Substitutions in a nanobody modelled against Skp

The target is the bacterial molecular chaperone Skp.

Target sequence: MKNKISLFLMLMLVAGASHAELKIGFVNVAKVLEKAPQAAKAKTRLETEFSPRDKALVSQQKEIKSMEDRLTKDSAVMGEEERSRMEKDLLDKKRDAVRAQQEFSEDFNMRRNEELGNLQKRIVEAVRALAKEESFDLLLTDGVIYANDAIDVTSRVQQKLETLSQ

Starting nanobody, numbered sequentially rather than by an antibody scheme: QVQLQESGGGLVQAGGSLRLSCAASGSISSFDRVGWYRQAPGKQRELVAVIAGSSTLYADSVKGRFTISRDNAKNTVYLQMDSLRPEDTAVYYCNAFSWSKVFDDYWGQGTQVTVSS

A model of the two together, with the target as the first chain:
Amino acid sequence: MKNKISLFLMLMLVAGASHAELKIGFVNVAKVLEKAPQAAKAKTRLETEFSPRDKALVSQQKEIKSMEDRLTKDSAVMGEEERSRMEKDLLDKKRDAVRAQQEFSEDFNMRRNEELGNLQKRIVEAVRALAKEESFDLLLTDGVIYANDAIDVTSRVQQKLETLSQ
Amino acid sequence: QVQLQESGGGLVQAGGSLRLSCAASGSISSFDRVGWYRQAPGKQRELVAVIAGSSTLYADSVKGRFTISRDNAKNTVYLQMDSLRPEDTAVYYCNAFSWSKVFDDYWGQGTQVTVSS
């Protein structure tokens, strides 16, 4: 009786002493995105795809400004027919430029969200790989007001991403 | 990190004027485009005005009634709204874009403009 009770208490003490602590970490995804090689490539794809359209929008705005300036400066010396044609042409060009700007914004947001989604997949892969290698139970990213350096694994996720991109 | 804060909204009678401000916590001159958008109840957000460098563009619906401007010394972009109409009633949002930070979405929280007939 006494030896069975003592062995039971010893087993309870060993079980309690062997409990695992949660290993929790923090990842600053904004910093990971800023330096990731995959993010730099995605930025280049977006710039290549959209920079020519942005330049075309700027050119349209300059043309509109030039026409407005001409109407302001020269309208008193224009014939009525010439002034009416230019006013109509200016209205048409303004409408085209607004449409082009709206289409640019919509297309760019769609492509940016697609590239961001692909980047987030890559980050999740790196985070999961790191978590398995270092036995993390939980890695947090959003809504974290404070994390000390010991649990901030941002740089290690960055290193993992560099390895995965090779 | 840049934050944008709109102000200057409110209730105004038709024909009146308002001046909206978009204050930036960082340098506004570092952005390639800064613009104003609006969203009326039950409608999609639409472009109102944009400034890119020295170039400006306005939606047809604001027909020279609105003026966008930038004051780099105050880190602020303005929208002067004159001859306001009931159809200008919306939440107005400031937006900023930089090619150097293509994945950052710089939007303000919005300011309500209500134009009574």

All structures and effects described here come from computer prediction, and none has been confirmed by experiment.

1. The first mutant changes the nanobody's Ser55 to Tyr and Ala59 to Ser, both in CDR2. Ser55 grazes Skp's Gln61 and Lys62, and Ala59 its Val98. Predicted binding is essentially unchanged, so the starting design remains the running best. The tyrosine lies against Skp's Gln61, Lys62 and Lys65, but the nanobody's Asp105 loses a salt bridge, which may offset the added packing.

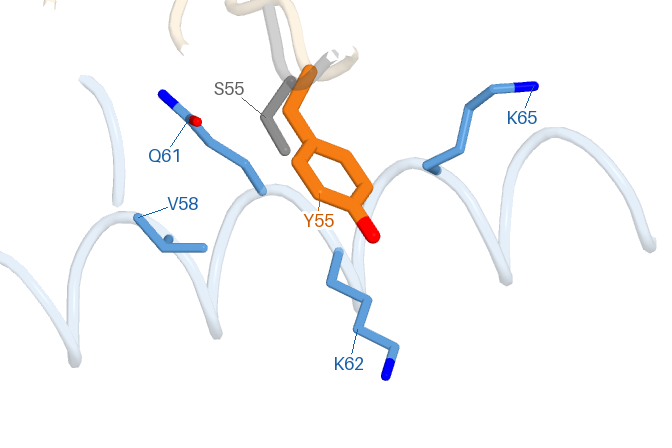
Ser55 to Tyr near Skp's Val58, Gln61, Lys62 and Lys65, with the old side chain gray, the new one orange and target residues blue. In every panel, a dashed line is a polar contact in that particular model; the discussion ignores those that don't recur across predictions.

2. Three substitutions come together: Arg33 to Lys in CDR1, Leu57 to Tyr in CDR2 and Phe97 to Arg in CDR3. Arg33 lightly touches Skp's Asp54 and Gln101, Leu57 rests on its Gln61, Ala97 and Val98, and Phe97 meets its Phe108. The mutant is a far poorer predicted binder and is discarded. No reliable pose emerges, but putting polar groups into two nonpolar contacts is a plausible cause.

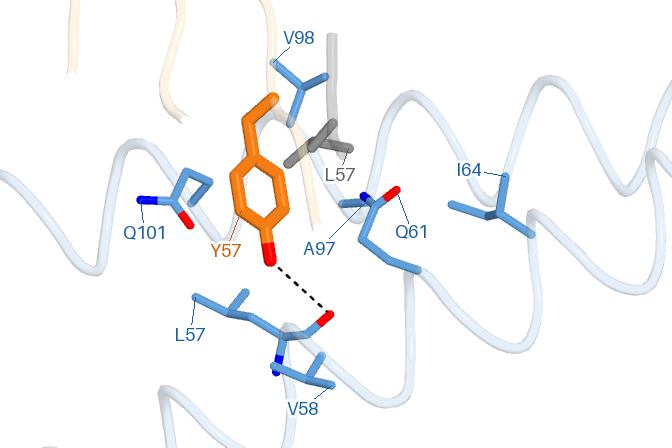
Leu57 to Tyr among Skp's Gln61, Ile64, Ala97, Val98 and Gln101.

3. Arg33 to Asn and Leu57 to Arg replace the residues beside Skp's Asp54 and Ala97, respectively. The result is a much poorer predicted binder, also set aside. The complex is too uncertain to yield contacts, although a charged arginine would seem ill suited to the leucine's partly hydrophobic site.

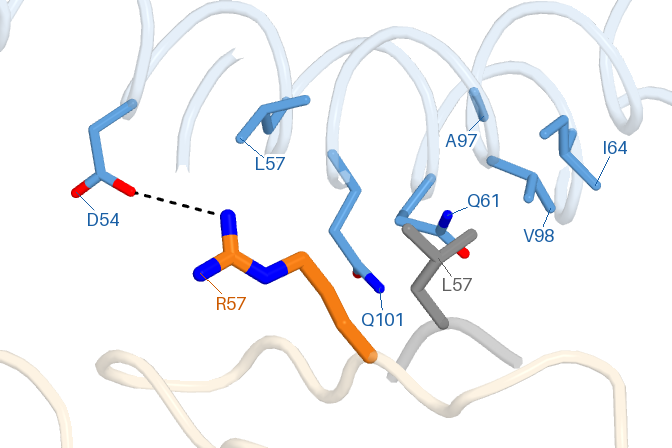
Leu57 to Arg near Skp's Gln61, Ile64, Ala97 and Val98.

4. This mutant combines Ala52 to Ser in CDR2 with Lys101 to Pro and Asp105 to Ala in CDR3. Ala52 brushes Skp's Gln61, Lys101 has no steady partner, and Asp105 forms a salt bridge with Skp's Arg112. It is a better predicted binder and becomes the running best, carrying all three substitutions forward. The pose shifts: Ser52 packs against Skp's Gln61, Ala105 meets its Phe108, and Ser55 gains a backbone hydrogen bond with Gln61. Pro101 makes no lasting contact but may stiffen the loop. The new seating probably outweighs the lost salt bridge, though no single substitution can be credited.

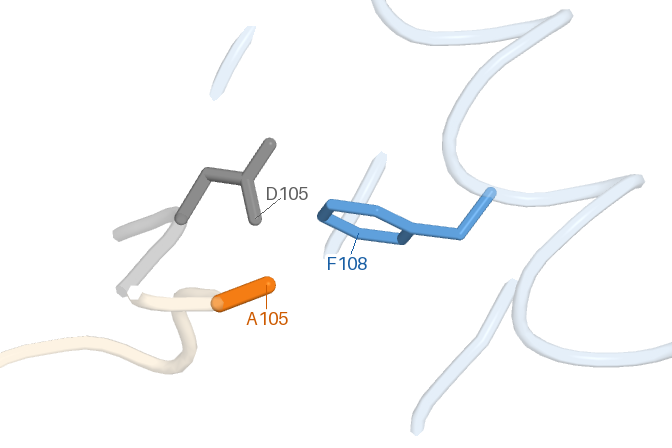
Asp105 to Ala beside Skp's Phe108, with the old binder laid onto the new pose.

5. Next come Ser55 to His and Thr56 to Tyr. Ser55 now hydrogen-bonds to Skp's Gln61, while Thr56 only skims Gln61 and Glu68. The mutant is an equivalent predicted binder and is not kept. His55 packs against Skp's Gln61 and Lys65, apparently trading hydrogen bonds for surface contact, and Tyr56 finds no steady partner.

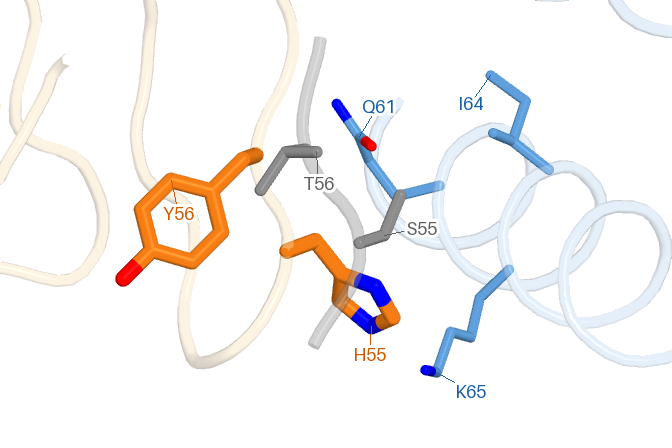
Ser55 to His and Thr56 to Tyr near Skp's Gln61, Ile64 and Lys65.

6. Ser52 to Arg is paired with Leu57 to Phe. Both old residues touch Skp's Gln61, and the leucine also reaches its Lys94 and Ala97. A far poorer predicted binder results, leaving mutant 4 in place. Arg52 gains a salt bridge with Skp's Asp54, but Phe57 gives up the leucine's partners for Ile64. The rigid ring may not fit where the branched side chain does.

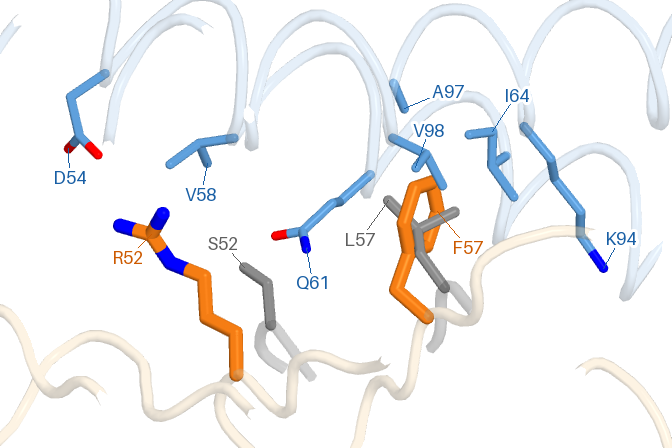
Leu57 to Phe and Ser52 to Arg near Skp's Asp54, Gln61, Ile64, Lys94 and Ala97.

7. The substitutions are Asp32 to Lys in CDR1, Ser52 to Arg and Ser54 to Gly. Asp32 sits close to the like charge of Skp's Asp54, and the serines touch its Gln61 and Lys65, respectively. Predicted binding is about the same, and the running best stands. In a shifted pose, Lys32 and Arg52 both form salt bridges with Skp's Asp54, but Gly54 loses contact and Val50 leaves Skp's Gln101, perhaps cancelling the benefit. Since Arg52 is tolerated here, Phe57 becomes the likelier liability in mutant 6.

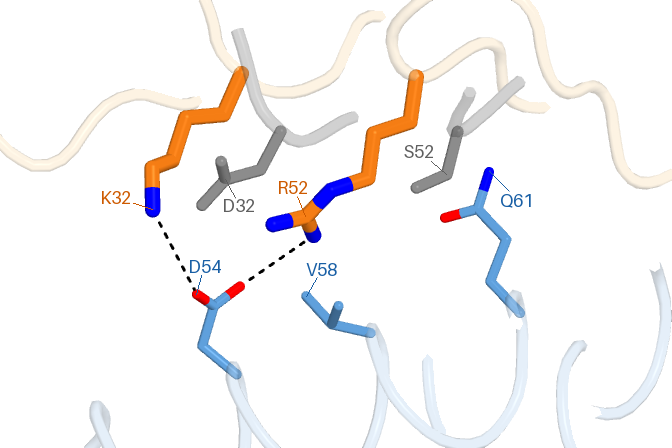
Ser52 to Arg and Asp32 to Lys near Skp's Asp54, Val58 and Gln61.

8. Ser52 to Arg returns with Thr56 to Pro and Tyr58 to Ser. Ser52 lies against Skp's Gln61, whereas Thr56 grazes its Gln61 and Glu68, and Tyr58 its Val98. Neither a better nor a poorer predicted binder, this mutant is passed over. Arg52 pairs with Skp's Asp54 and hydrogen-bonds to its Gln61, but Arg33 and Val50 lose packing, which may even things out. Pro56 and Ser58 remain peripheral.

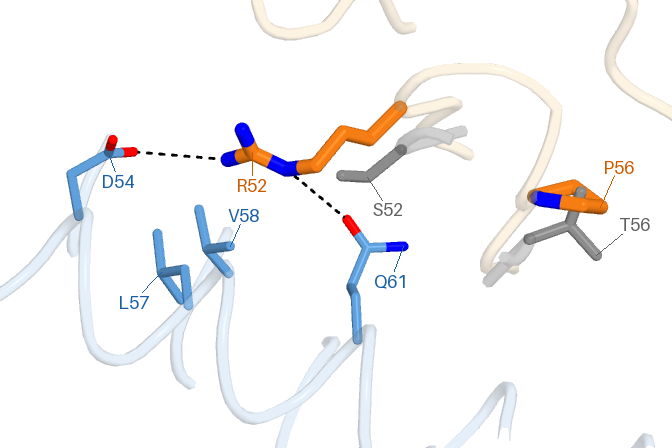
Ser52 to Arg and Thr56 to Pro near Skp's Asp54, Leu57, Val58 and Gln61.

9. Ser54 to Gly accompanies Trp99 to Phe in CDR3. The serine touches Skp's Lys65, and the tryptophan covers its Ser51 and Asp54, hydrogen-bonding to the latter. The mutant is a comparable predicted binder and is not adopted. Phe99 retains only the Ser51 contact, while Phe97 and Phe103 gain packing on Skp's Phe108 and Leu46. These neighbours may compensate for the missing indole hydrogen bond.

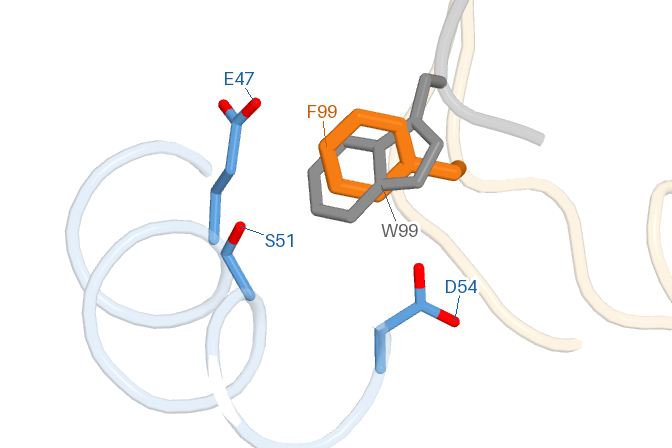
Trp99 to Phe beside Skp's Glu47, Ser51 and Asp54.

10. Here Arg33 to Ser joins Ala105 to Pro. In the running best, Arg33 forms a salt bridge with Skp's Asp54, lies along its Leu57 and hydrogen-bonds to its Gln101, while Ala105 touches its Phe108. The pair gives a poorer predicted binder and is dropped. The pose moves, Ser33 holds no contact, and Pro105 only brushes Skp's Arg112. Serine probably lacks both the reach and the charge to replace arginine, though the proline may share the blame.

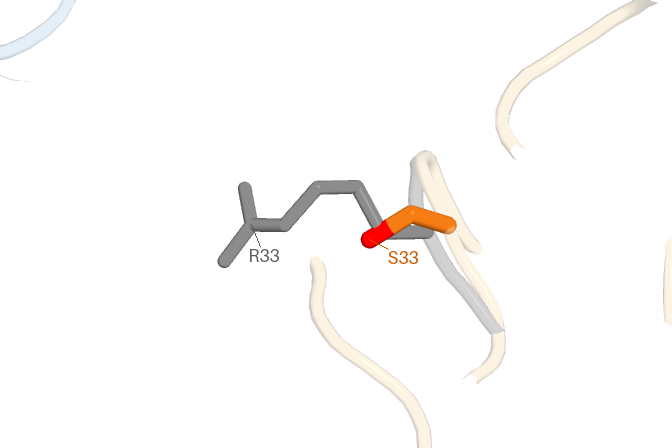
Arg33 to Ser, with the old binder laid onto the new pose and no target residue close enough to draw.

11. CDR2 receives Ile51 to Leu, Ser52 to Met and Leu57 to Lys. All three old residues meet Skp's Gln61, Ile51 only faintly, and Leu57 also contacts its Lys94 and Ala97. This is a much poorer predicted binder, and mutant 4 stays. With no dependable pose, the cause is uncertain, but a lysine next to Skp's Lys94 could add repulsion while sacrificing the leucine's fit.

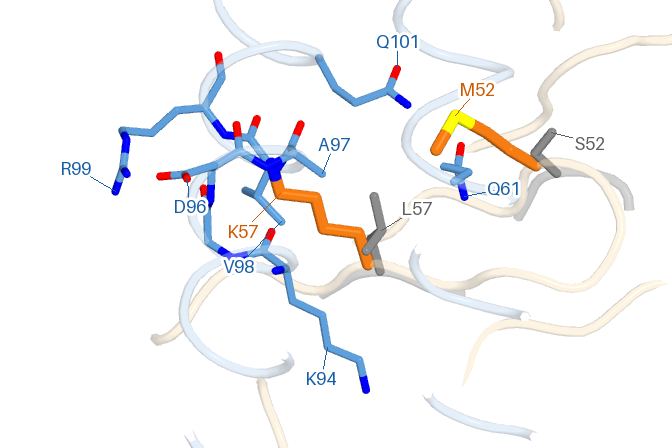
Leu57 to Lys and Ser52 to Met near Skp's Gln61, Lys94, Ala97 and Val98, with the mutant laid onto the earlier pose.

12. CDR3 takes Trp99 to Phe, Val102 to Pro and Ala105 to Gly. Trp99 contacts Skp's Ser51 and Asp54, Val102 has no steady partner, and Ala105 rests on Skp's Phe108. The mutant is rejected as a far poorer predicted binder. Phe99 moves onto Skp's Leu46, Glu47, Phe50 and Phe108, the other new residues make only glancing contacts, and Ser55 loses backbone hydrogen bonding with Skp's Gln61. Because Phe99 is tolerated in mutant 9, the proline and glycine, which alter backbone flexibility, are the stronger suspects.

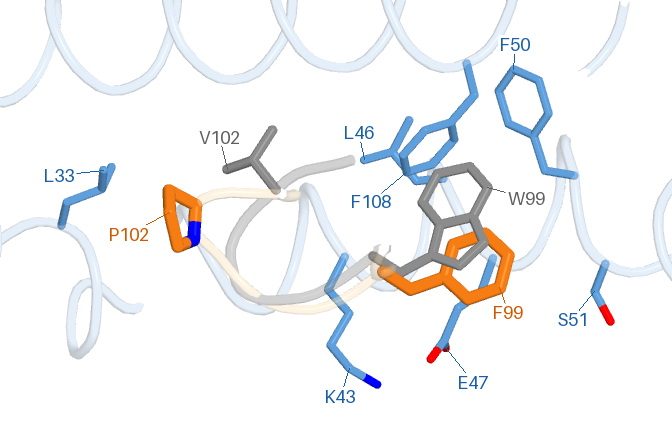
Trp99 to Phe and Val102 to Pro near Skp's Leu46, Glu47, Phe50 and Phe108, with the old binder laid onto the new pose.

13. Arg33 to Thr and Ser54 to Leu replace the residues that engage Skp's Asp54, Leu57 and Gln101, and its Lys65, respectively. The outcome is a poorer predicted binder, which is not retained. Thr33 scarcely reaches Skp's Gln101, and Leu54 makes no lasting contact. As in mutant 10, losing the arginine's salt bridge and packing is a likely cost.

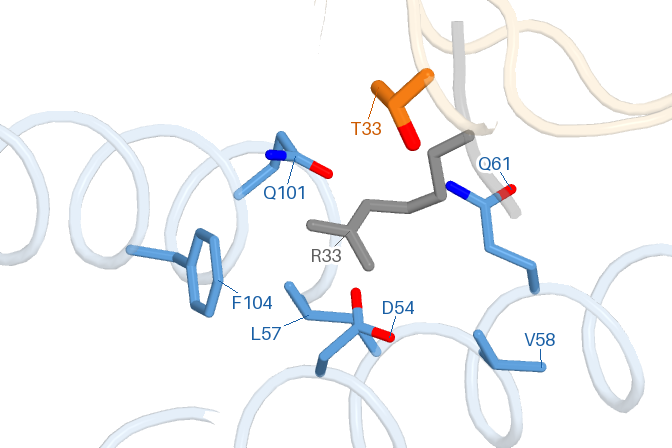
Arg33 to Thr facing Skp's Asp54, Leu57 and Gln101.

14. This mutant carries Ser52 to Leu, Leu57 to Asn and Ala59 to Tyr. Ser52 touches Skp's Gln61, Leu57 its Gln61, Lys94 and Ala97, and Ala59 just reaches its Val98. It proves a far poorer predicted binder and is abandoned. The nanobody is displaced, with Leu52 on Skp's Glu47, Phe50 and Phe108, Tyr59 on its Gln61, and Asn57 barely engaged. Losing the leucine at 57 may remove an anchor for the pose.

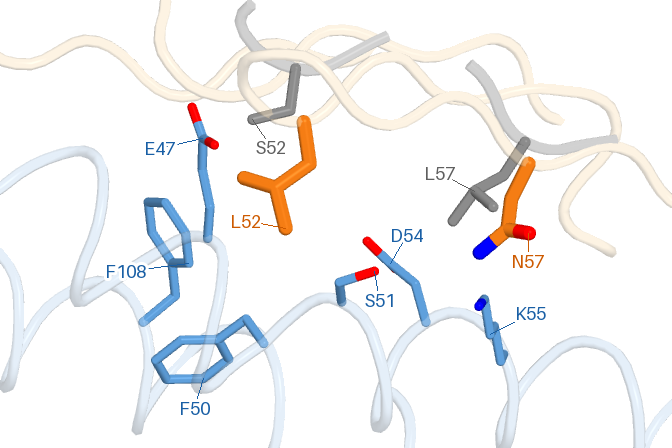
Leu57 to Asn and Ser52 to Leu near Skp's Glu47, Phe50, Asp54 and Phe108, with the old binder laid onto the new pose.

15. Asp32 to Arg is combined with Ser98 to Thr in CDR3. Asp32 faces the negative charge of Skp's Asp54, and Ser98 has no steady contact. The mutant is a better predicted binder, and both substitutions enter the new running best. Arg32 forms a salt bridge with Skp's Asp54 and packs against its Val58. Thr98 makes no contact, Phe97 and Phe103 gain aromatic partners, and Ser55 loses its hydrogen bonds. Turning repulsion into attraction probably helps, but the lysine of mutant 7 brings no net gain, so arginine's extra packing or the accompanying substitutions may matter too.

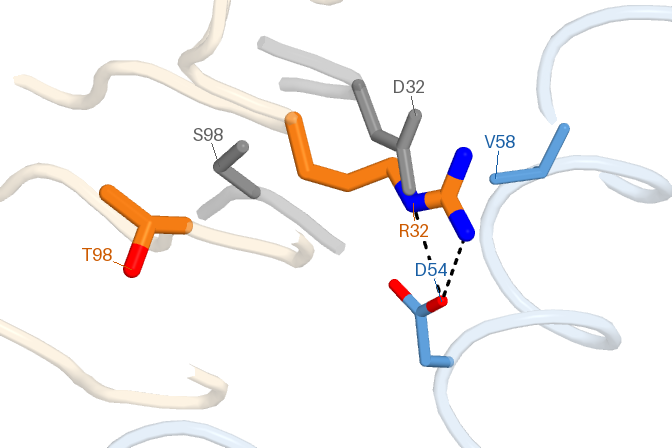
Asp32 to Arg and Ser98 to Thr, with Skp's Asp54 and Val58.

16. Arg33 to Asp comes with Ser52 to Tyr. Arg33 still engages Skp's Asp54, Leu57 and Gln101, and Ser52 hydrogen-bonds to its Gln61. Against mutant 15, this is a poorer predicted binder and is not kept. Asp33 preserves only the hydrogen bond to Gln101, while Tyr52 lies on Skp's Val58 and Gln61, and Arg32 loses its Val58 contact. The forfeited salt bridge and crowding by the tyrosine may both contribute.

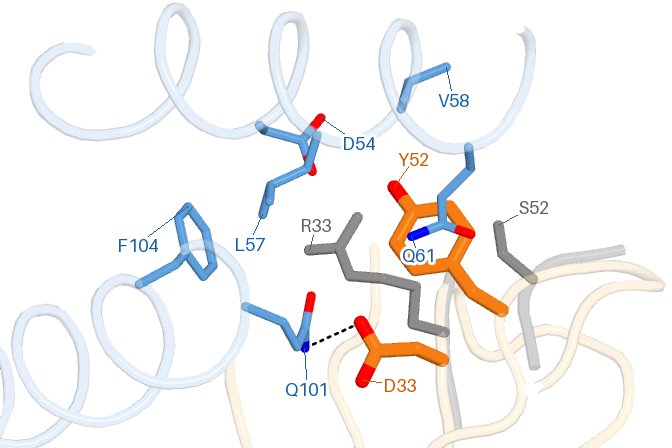
Arg33 to Asp and Ser52 to Tyr near Skp's Asp54, Leu57, Val58, Gln61 and Gln101.

The best design overall is mutant 15, a far better predicted binder than the start, with an interface modelled at moderate confidence. It carries Asp32 to Arg, Ala52 to Ser, Ser98 to Thr, Lys101 to Pro and Asp105 to Ala.

Final sequence: QVQLQESGGGLVQAGGSLRLSCAASGSISSFRRVGWYRQAPGKQRELVAVISGSSTLYADSVKGRFTISRDNAKNTVYLQMDSLRPEDTAVYYCNAFTWSPVFDAYWGQGTQVTVSS

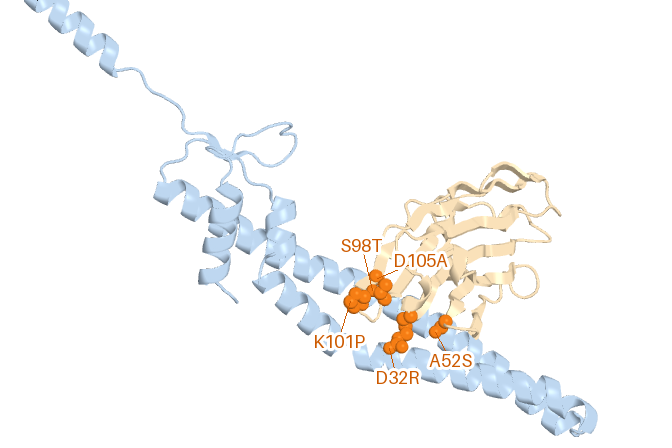
The final complex, with Skp pale blue, the nanobody pale orange and side chains that differ from the start as orange spheres.

On this helical surface, the predictions favor long, positive side chains at nanobody positions 32 and 33, where arginines pair with Skp's Asp54 and pack against its Val58 and Leu57. They favor leucine at 57, against Skp's Gln61, Lys94 and Ala97. Serine at 52 hydrogen-bonds to Skp's Gln61, although arginine can be accommodated.

In CDR3, the favored arrangement sets the aromatic Phe97 and Phe103 and the small Ala105 on the hydrophobic patch around Skp's Phe50, Phe104 and Phe108. The framework's Leu47 and Tyr37 contact Skp's Gln102 and Ser105, and the acidic Asp60 and Asp104 pair with its Arg95 and Arg112, though these four nanobody positions are never varied.

The predictions argue against acidic residues facing Skp's Asp54, short side chains at 33, aromatic, charged or polar replacements at 57, and proline or glycine in the stretch from 102 to 105. Each warning rests on mutants with several substitutions, and the most consistent concern Arg33 and Leu57, whose every replacement accompanies poorer predicted binding.